Replacements in a minibinder against a PPOX class oxidoreductase

The target is a TIGR03618 family F420-dependent PPOX class oxidoreductase from a Dehalococcoidia bacterium, or possibly one domain of it. Its binding site consists mainly of strands and neighbouring loops.

Target sequence: MALMTDDQATYLRERQVGVLATSKKDGSPQQAMITYLFDGSHIVISTLKTSAKIHNIRRQPRVSLLVPDGKQQVIAYGTAEVLDGRERDRYIMAIREHQGDPLPADYDLDRFHERLNELGRVIIRITPQRVLN

Starting binder, 83 residues: SEREERLERALELIEEFARENGWDDETVRRAREFAVMMFERQGPKLAQQYVQAFLVAIAAGGSDDFEVDVDPDVAEALRRIFS

The binder's third helix lies across target V17, V19, M33 and P68, while a short binder strand pairs with the backbone of target Q31 and M33. All structures and binding effects here are computed predictions, not measurements. Each mutant is made from and compared with the template, the best design so far.

1. What's the verdict on F66P with L78A? Very unfavourable, with far weaker predicted binding. In the template, binder F66 in a loop and L78 in the fourth helix both rest against target M33. The mutant cannot be placed reliably on the target, so its contacts are unknown. Lost hydrophobic bulk or a proline-constrained loop could be responsible.

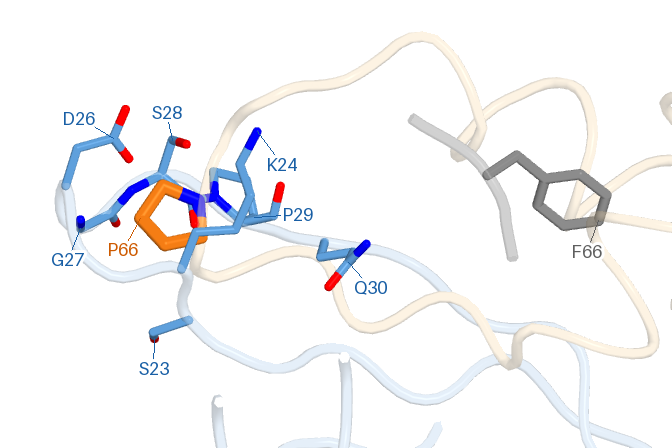
F66P, with the mutant laid onto the template's pose near target K24, P29 and Q30, showing the old side chain in gray, the new in orange and target residues in blue. These views use one predicted model apiece and draw its polar contacts as dashes; a bond that most other predictions lack is treated as absent in the text.

2. Are D65T and E67V a gain-of-affinity pair? No, they reduce predicted affinity. Binder D65 in the loop and E67 in the strand form salt bridges with target K24 and K53, respectively. Both bridges disappear, although V67 keeps the strand pairing and T65 bonds to the backbone of target Q31. The lost charge pairs plausibly outweigh that addition.

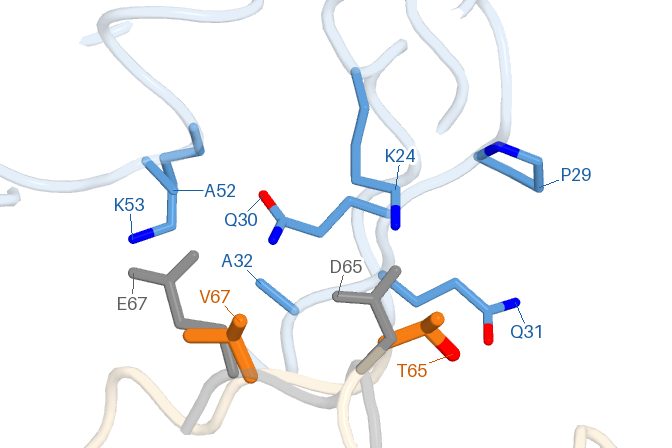
E67V and D65T beside target K24, Q31, A32 and K53.

3. Is binding preserved in the F54L mutant? Preserved and improved, the prediction says. Binder F54 in the third helix presses against target M33, whereas leucine only grazes it. Binder Q52 and D65 gain hydrogen bonds to target D69 and Q30, while binder A57 and A60 lose their packing. The smaller side chain may let the helix settle differently. This mutant becomes the template.

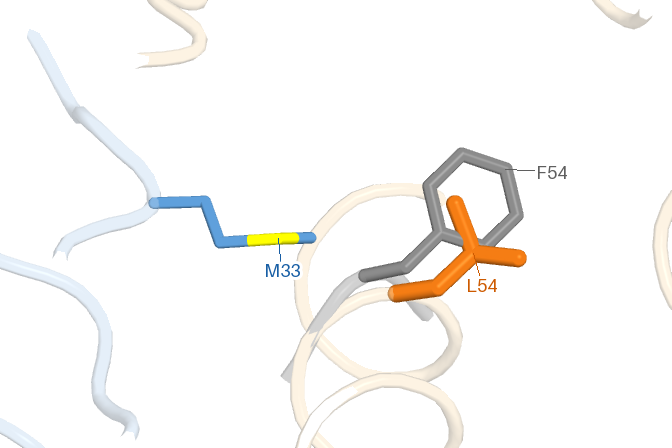
F54L beside target M33.

4. What do Q52D and S63P do to affinity? They raise predicted affinity greatly, and both are carried forward. In the third helix, D52 keeps glutamine's hydrogen bond to the target G70 backbone and adds packing on target P68, but trades hydrogen bonds to target D69 for a close approach of like charges. Binder position 63 has no lasting target contact before or after, though proline might stiffen its loop. Neither replacement can be credited alone.

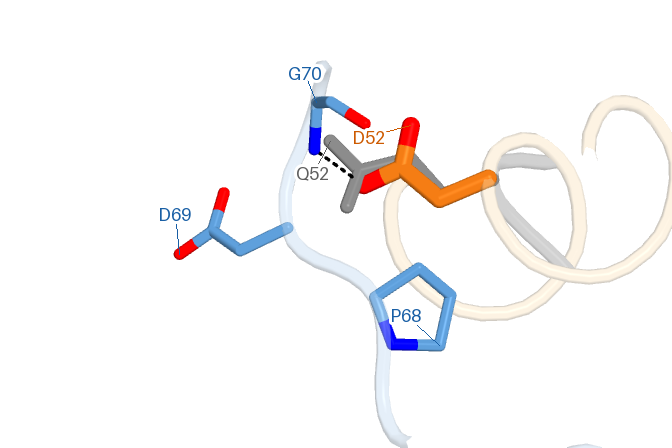
Q52D beside target P68, D69 and G70.

5. Are D52T and F66R likely to make the binder stickier? No, predicted binding is about the same, and the template stays. T52 retains the bond to target G70 and removes the like-charge pairing with target D69. Binder F66 lies against target Q31, A32 and M33, whereas arginine only brushes Q31. A gain and a loss may be cancelling.

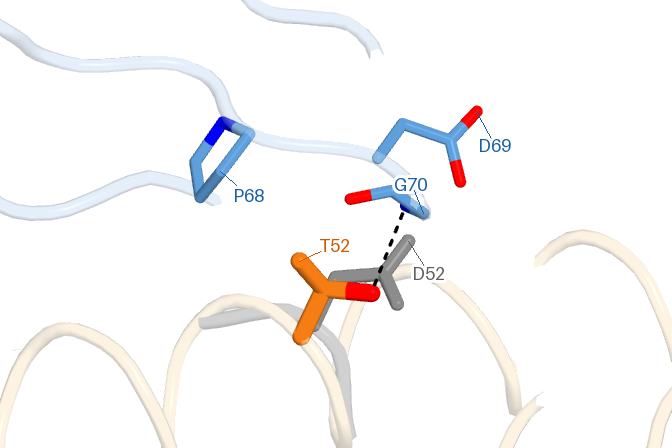
D52T beside target P68, D69 and G70.

6. A colleague asks whether M37E binds more poorly than the template or holds its own. Which is it? It is predicted to bind far more poorly. Neither side chain at this second-helix position keeps contact with the target, yet the pose shifts and binder L46 leaves target Q16. The new charge may disturb the binder's own packing.

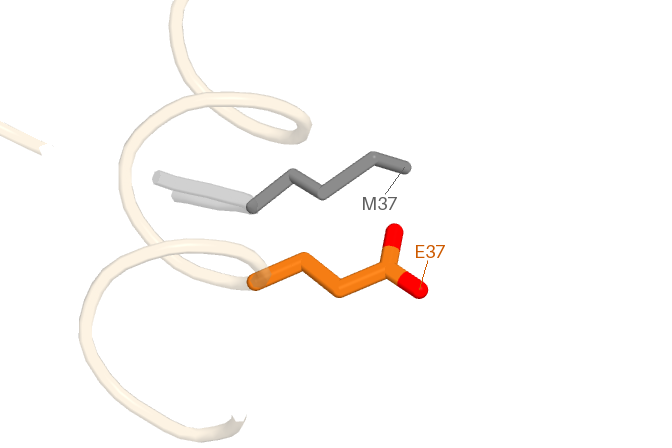
M37E, with the old binder laid onto the new pose and no target residue near enough to draw.

7. What's the verdict on F66L? Strongly unfavourable, with much weaker modelled binding. Leucine still reaches target Q31 and M33 but loses A32. The binder shifts, and its L13 leaves target G70 and K71. With the rest of this template unchanged, phenylalanine seems to seat the loop better.

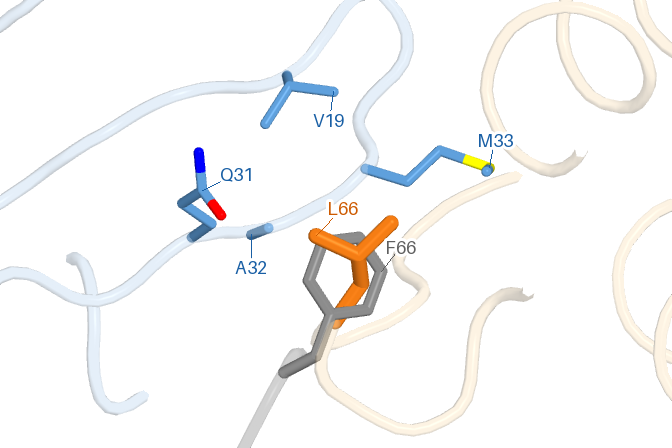
F66L beside target V19, Q31, A32 and M33.

8. Is E16I a gain-of-affinity replacement? No, it sharply reduces predicted affinity. Binder E16 in the first helix lightly touches target K71. Isoleucine makes no steady contact, and binder L13 also loses that lysine. Attraction between glutamate and lysine may help position the helix, though so faint a contact hardly explains so large a loss.

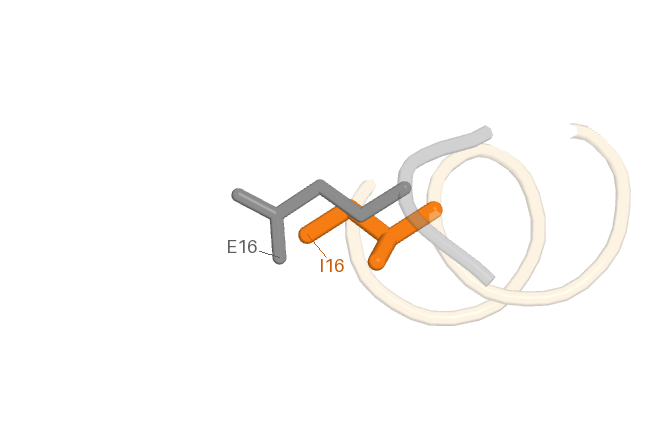
E16I, with the old binder laid onto the new pose and no target residue near enough to draw.

9. Is binding preserved with E67D and D69V? No, it is predicted to fall. Binder D67 keeps a salt bridge to target K53 and takes over the hydrogen bond to target T47, but loses the backbone pairing with target Q31. V69 gives up aspartate's bonds to target M33, T47 and K53. The strand appears less securely anchored.

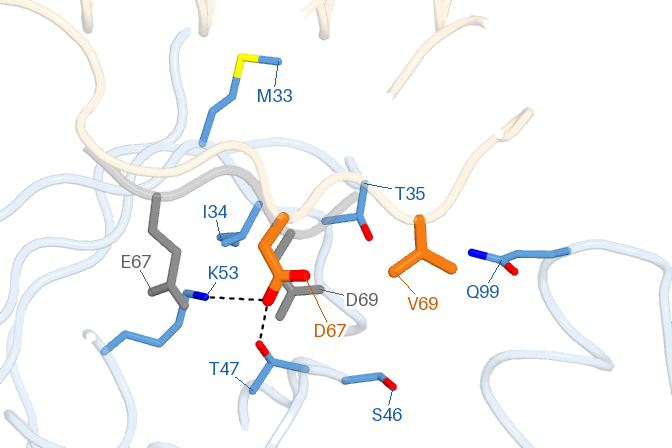
E67D and D69V, with the old binder laid onto the new pose, near target M33, T35, T47 and K53.

10. What does D69E do to the binder's affinity? It lowers the computed affinity. Glutamate keeps the bonds to target M33, T47 and K53 and even adds a salt bridge to target R121, while its packing moves from K53 to T47. The contacts do not clearly explain the loss; perhaps the shorter aspartate fits with less strain.

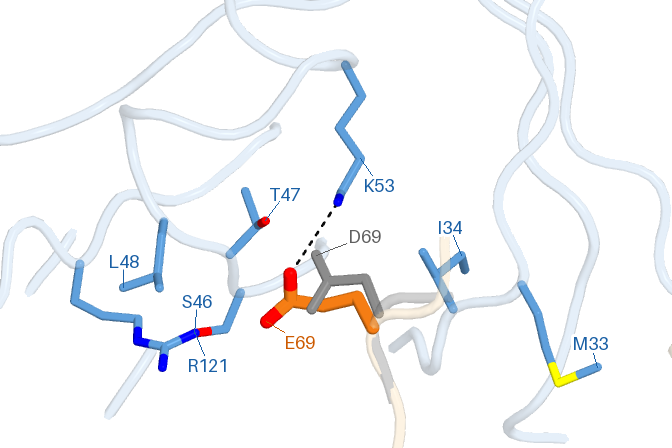
D69E beside target M33, T47, K53 and R121.

11. Is F66Y likely to make the binder stickier? No, it is expected to be far less sticky. Like leucine, tyrosine keeps target Q31 and M33 but loses A32. Its hydroxyl may be hard to accommodate, although the small change in contacts leaves the size of the effect unexplained.

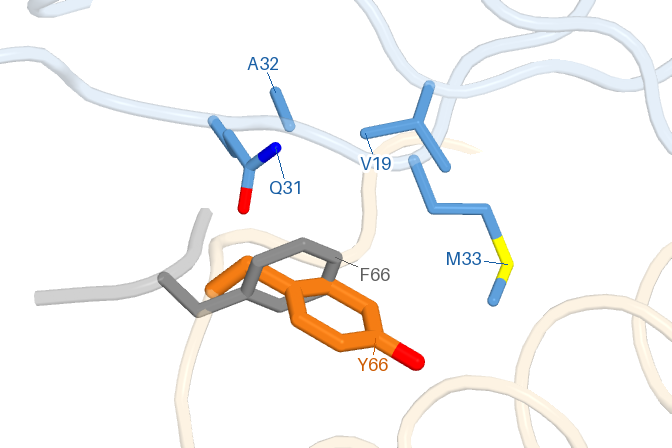
F66Y beside target V19, Q31, A32 and M33.

12. Would a colleague be right or mistaken to expect poorer binding from E67Y with D69M? Right, as predicted binding is far weaker. The strand keeps its backbone bonds to target Q31 and M33, and both new side chains find packing. However, both salt bridges to target K53 and the hydrogen bond to target T47 vanish, suggesting that packing cannot replace these polar contacts.

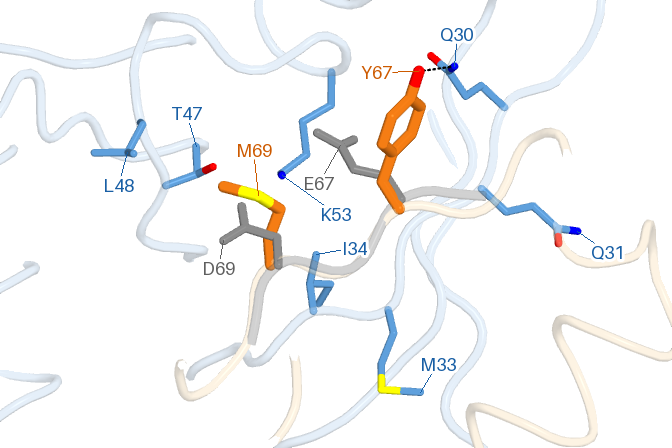
D69M and E67Y beside target Q30, M33, I34, T47 and K53.

13. What's the verdict on E16P? Very unfavourable, with far weaker computed binding. The light touch on target K71 goes, the pose shifts, and binder L13 loses target G70 and K71. Like isoleucine, proline removes the negative charge, and it may also distort the first helix.

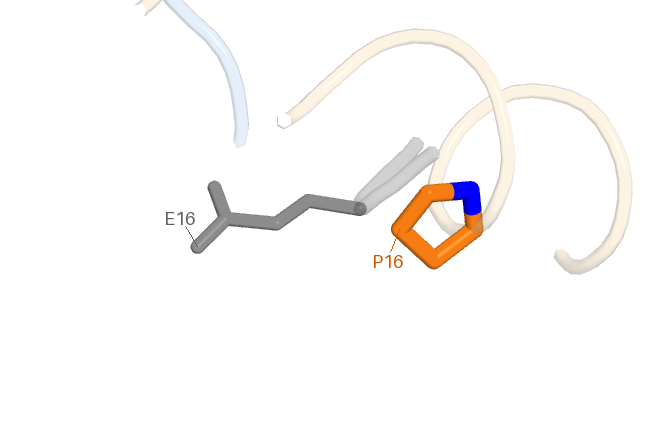
E16P, with the old binder laid onto the new pose and no target residue near enough to draw.

14. Are D52T and F66V a gain-of-affinity pair? No, predicted affinity is essentially unchanged, so the template stays. T52 again keeps the bond to target G70 without placing a charge beside target D69, while V66 only skims target Q31 and M33. Since lone replacements of binder F66 fare badly, threonine may be compensating, but it is never tested alone.

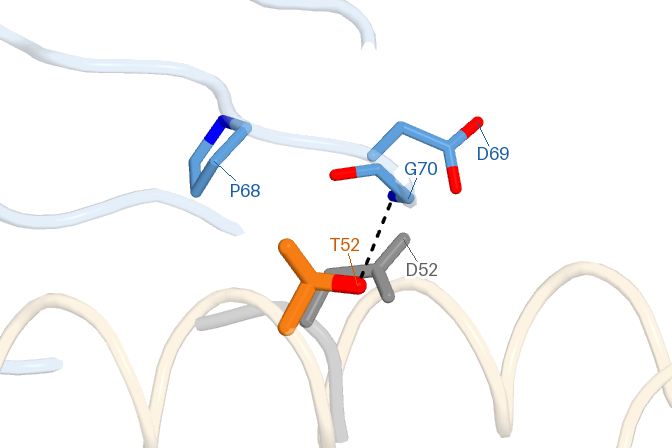
D52T with target P68, D69 and G70.

15. Is binding preserved with F17L and D52M? No, modelled binding is reduced. Binder M52 lies against target P68, D69 and G70 but lacks the hydrogen bond to G70. Binder position 17 has no steady target contact either way, yet its helix neighbours L13 and E20 lose their hold on target K71. Either replacement could be responsible.

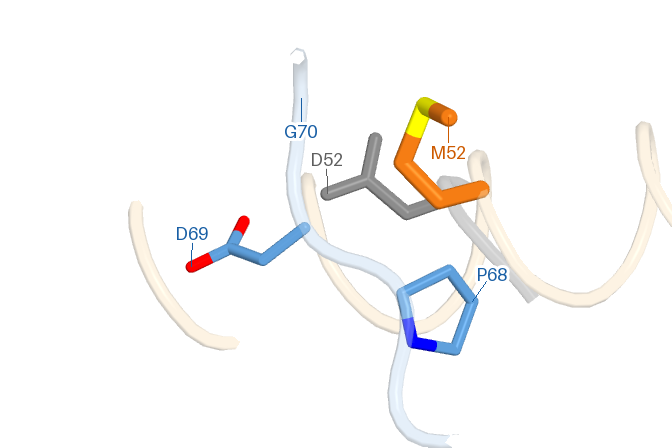
D52M beside target P68, D69 and G70.

16. What do T27V and G61S do to affinity? They raise it in the prediction, and this mutant becomes the template. Binder position 27, in the second helix, has no steady target contact before or after. In the third helix, S61 brushes target Q31, which glycine does not. Binder A60 and V70 gain packing on target Q31 and T35, while binder F66 loses target A32 and M33. A subtle reseating may help, but the credit cannot be divided.

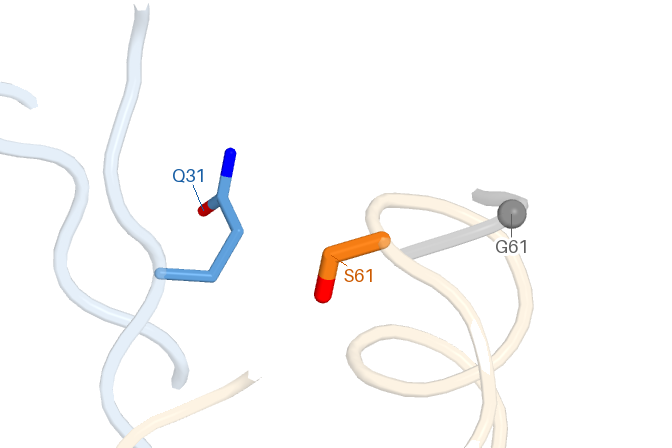
G61S beside target Q31.

17. Are Q48M and L54Q likely to make the binder stickier? No, it is predicted to be much less sticky. Both lie in the third helix. M48 loses glutamine's hydrogen bond to target D69, while Q54 brings a polar side chain against hydrophobic target M33, which binder Y50 no longer contacts. Either change could be costly.

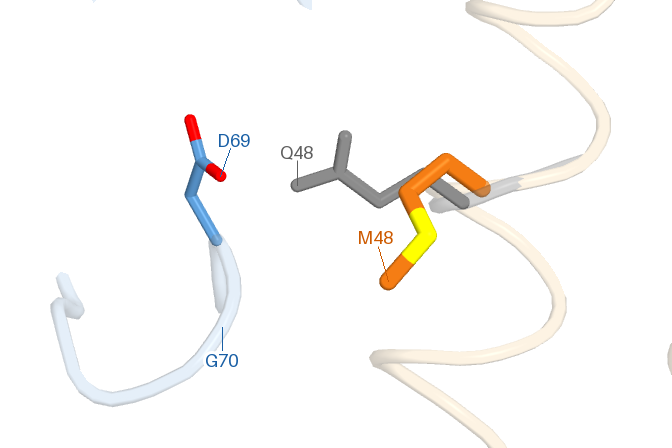
Q48M beside target D69 and G70.

18. A colleague wonders whether or not E67P binds more poorly than the template. Does it? Yes, predicted binding is weaker. Proline keeps the backbone bond to target M33, but with no amide hydrogen or charge it loses the bond to target Q31 and the salt bridge to target K53. New packing by binder L54 and V68 on target M33 apparently does not compensate.

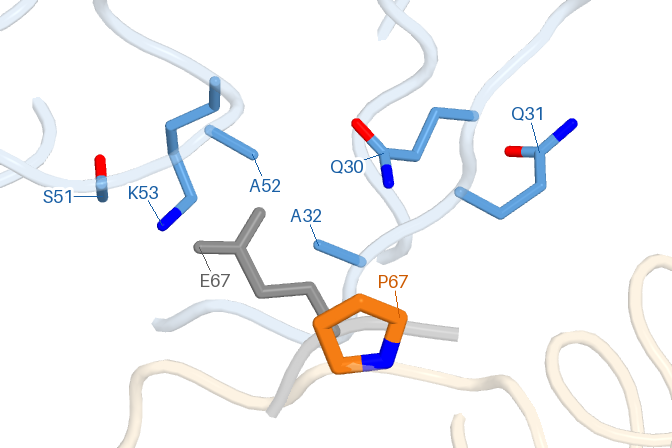
E67P beside target Q31, A32 and K53.

19. What's the verdict on E67I with L78M? Unfavourable, with weaker predicted binding. Binder I67 preserves the strand pairing and rests on target Q30 and A32, but cannot form the salt bridge to target K53. Binder M78 only grazes target M33, where leucine packs. The lost charge fits earlier results, although these two effects are not separated.

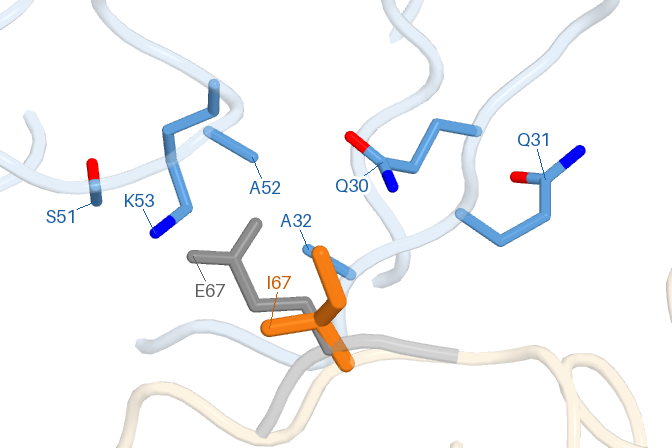
E67I beside target Q30, Q31, A32 and K53.

The best design overall is mutant 16, which carries T27V, Q52D, F54L, G61S and S63P. It has a confidently modelled interface and is predicted to bind far better than the start.

Final sequence: SEREERLERALELIEEFARENGWDDEVVRRAREFAVMMFERQGPKLAQQYVDALLVAIAASGPDDFEVDVDPDVAEALRRIFS

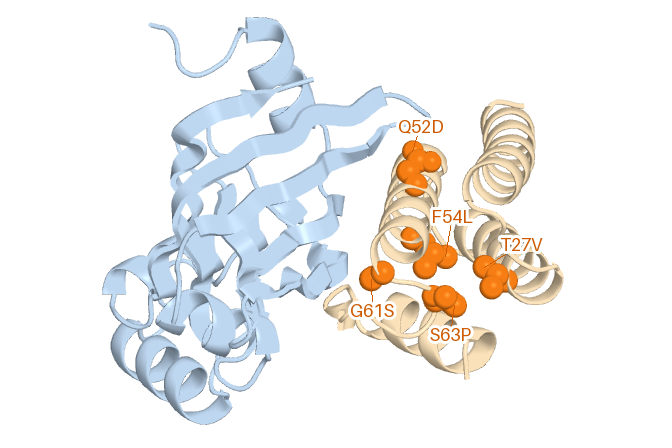
The whole final complex, with the target in pale blue, the binder in pale orange and side chains that differ from the start as orange spheres.

Against this target, the predictions favour a short binder strand that pairs with target Q31 and M33 and presents two acidic side chains to target K53. Glutamate at binder position 67 and aspartate at 69 do best among those tried. Every mutant that alters either fares worse, even when the charge is kept.

They also favour a largely hydrophobic face, with binder Y50, A53, V56, V70 and L78 covering the patch around target V17, V19 and M33. More bulk is not always better, since leucine beats phenylalanine at binder position 54. Phenylalanine is the safest choice at binder position 66, where replacements break even only alongside D52T.

At the target's D69 to K71 loop, the favoured design uses binder Q48 and a short hydrogen-bonding side chain at position 52, with L13 and the acidic E16 and E20 meeting target K71. Binder P63 is supported only together with D52, and V27 only together with S61. The predictions argue against proline at binder positions 16 and 67, removing the acids at 16, 67 or 69, and putting glutamate at 37, even though that position makes no steady contact with the target.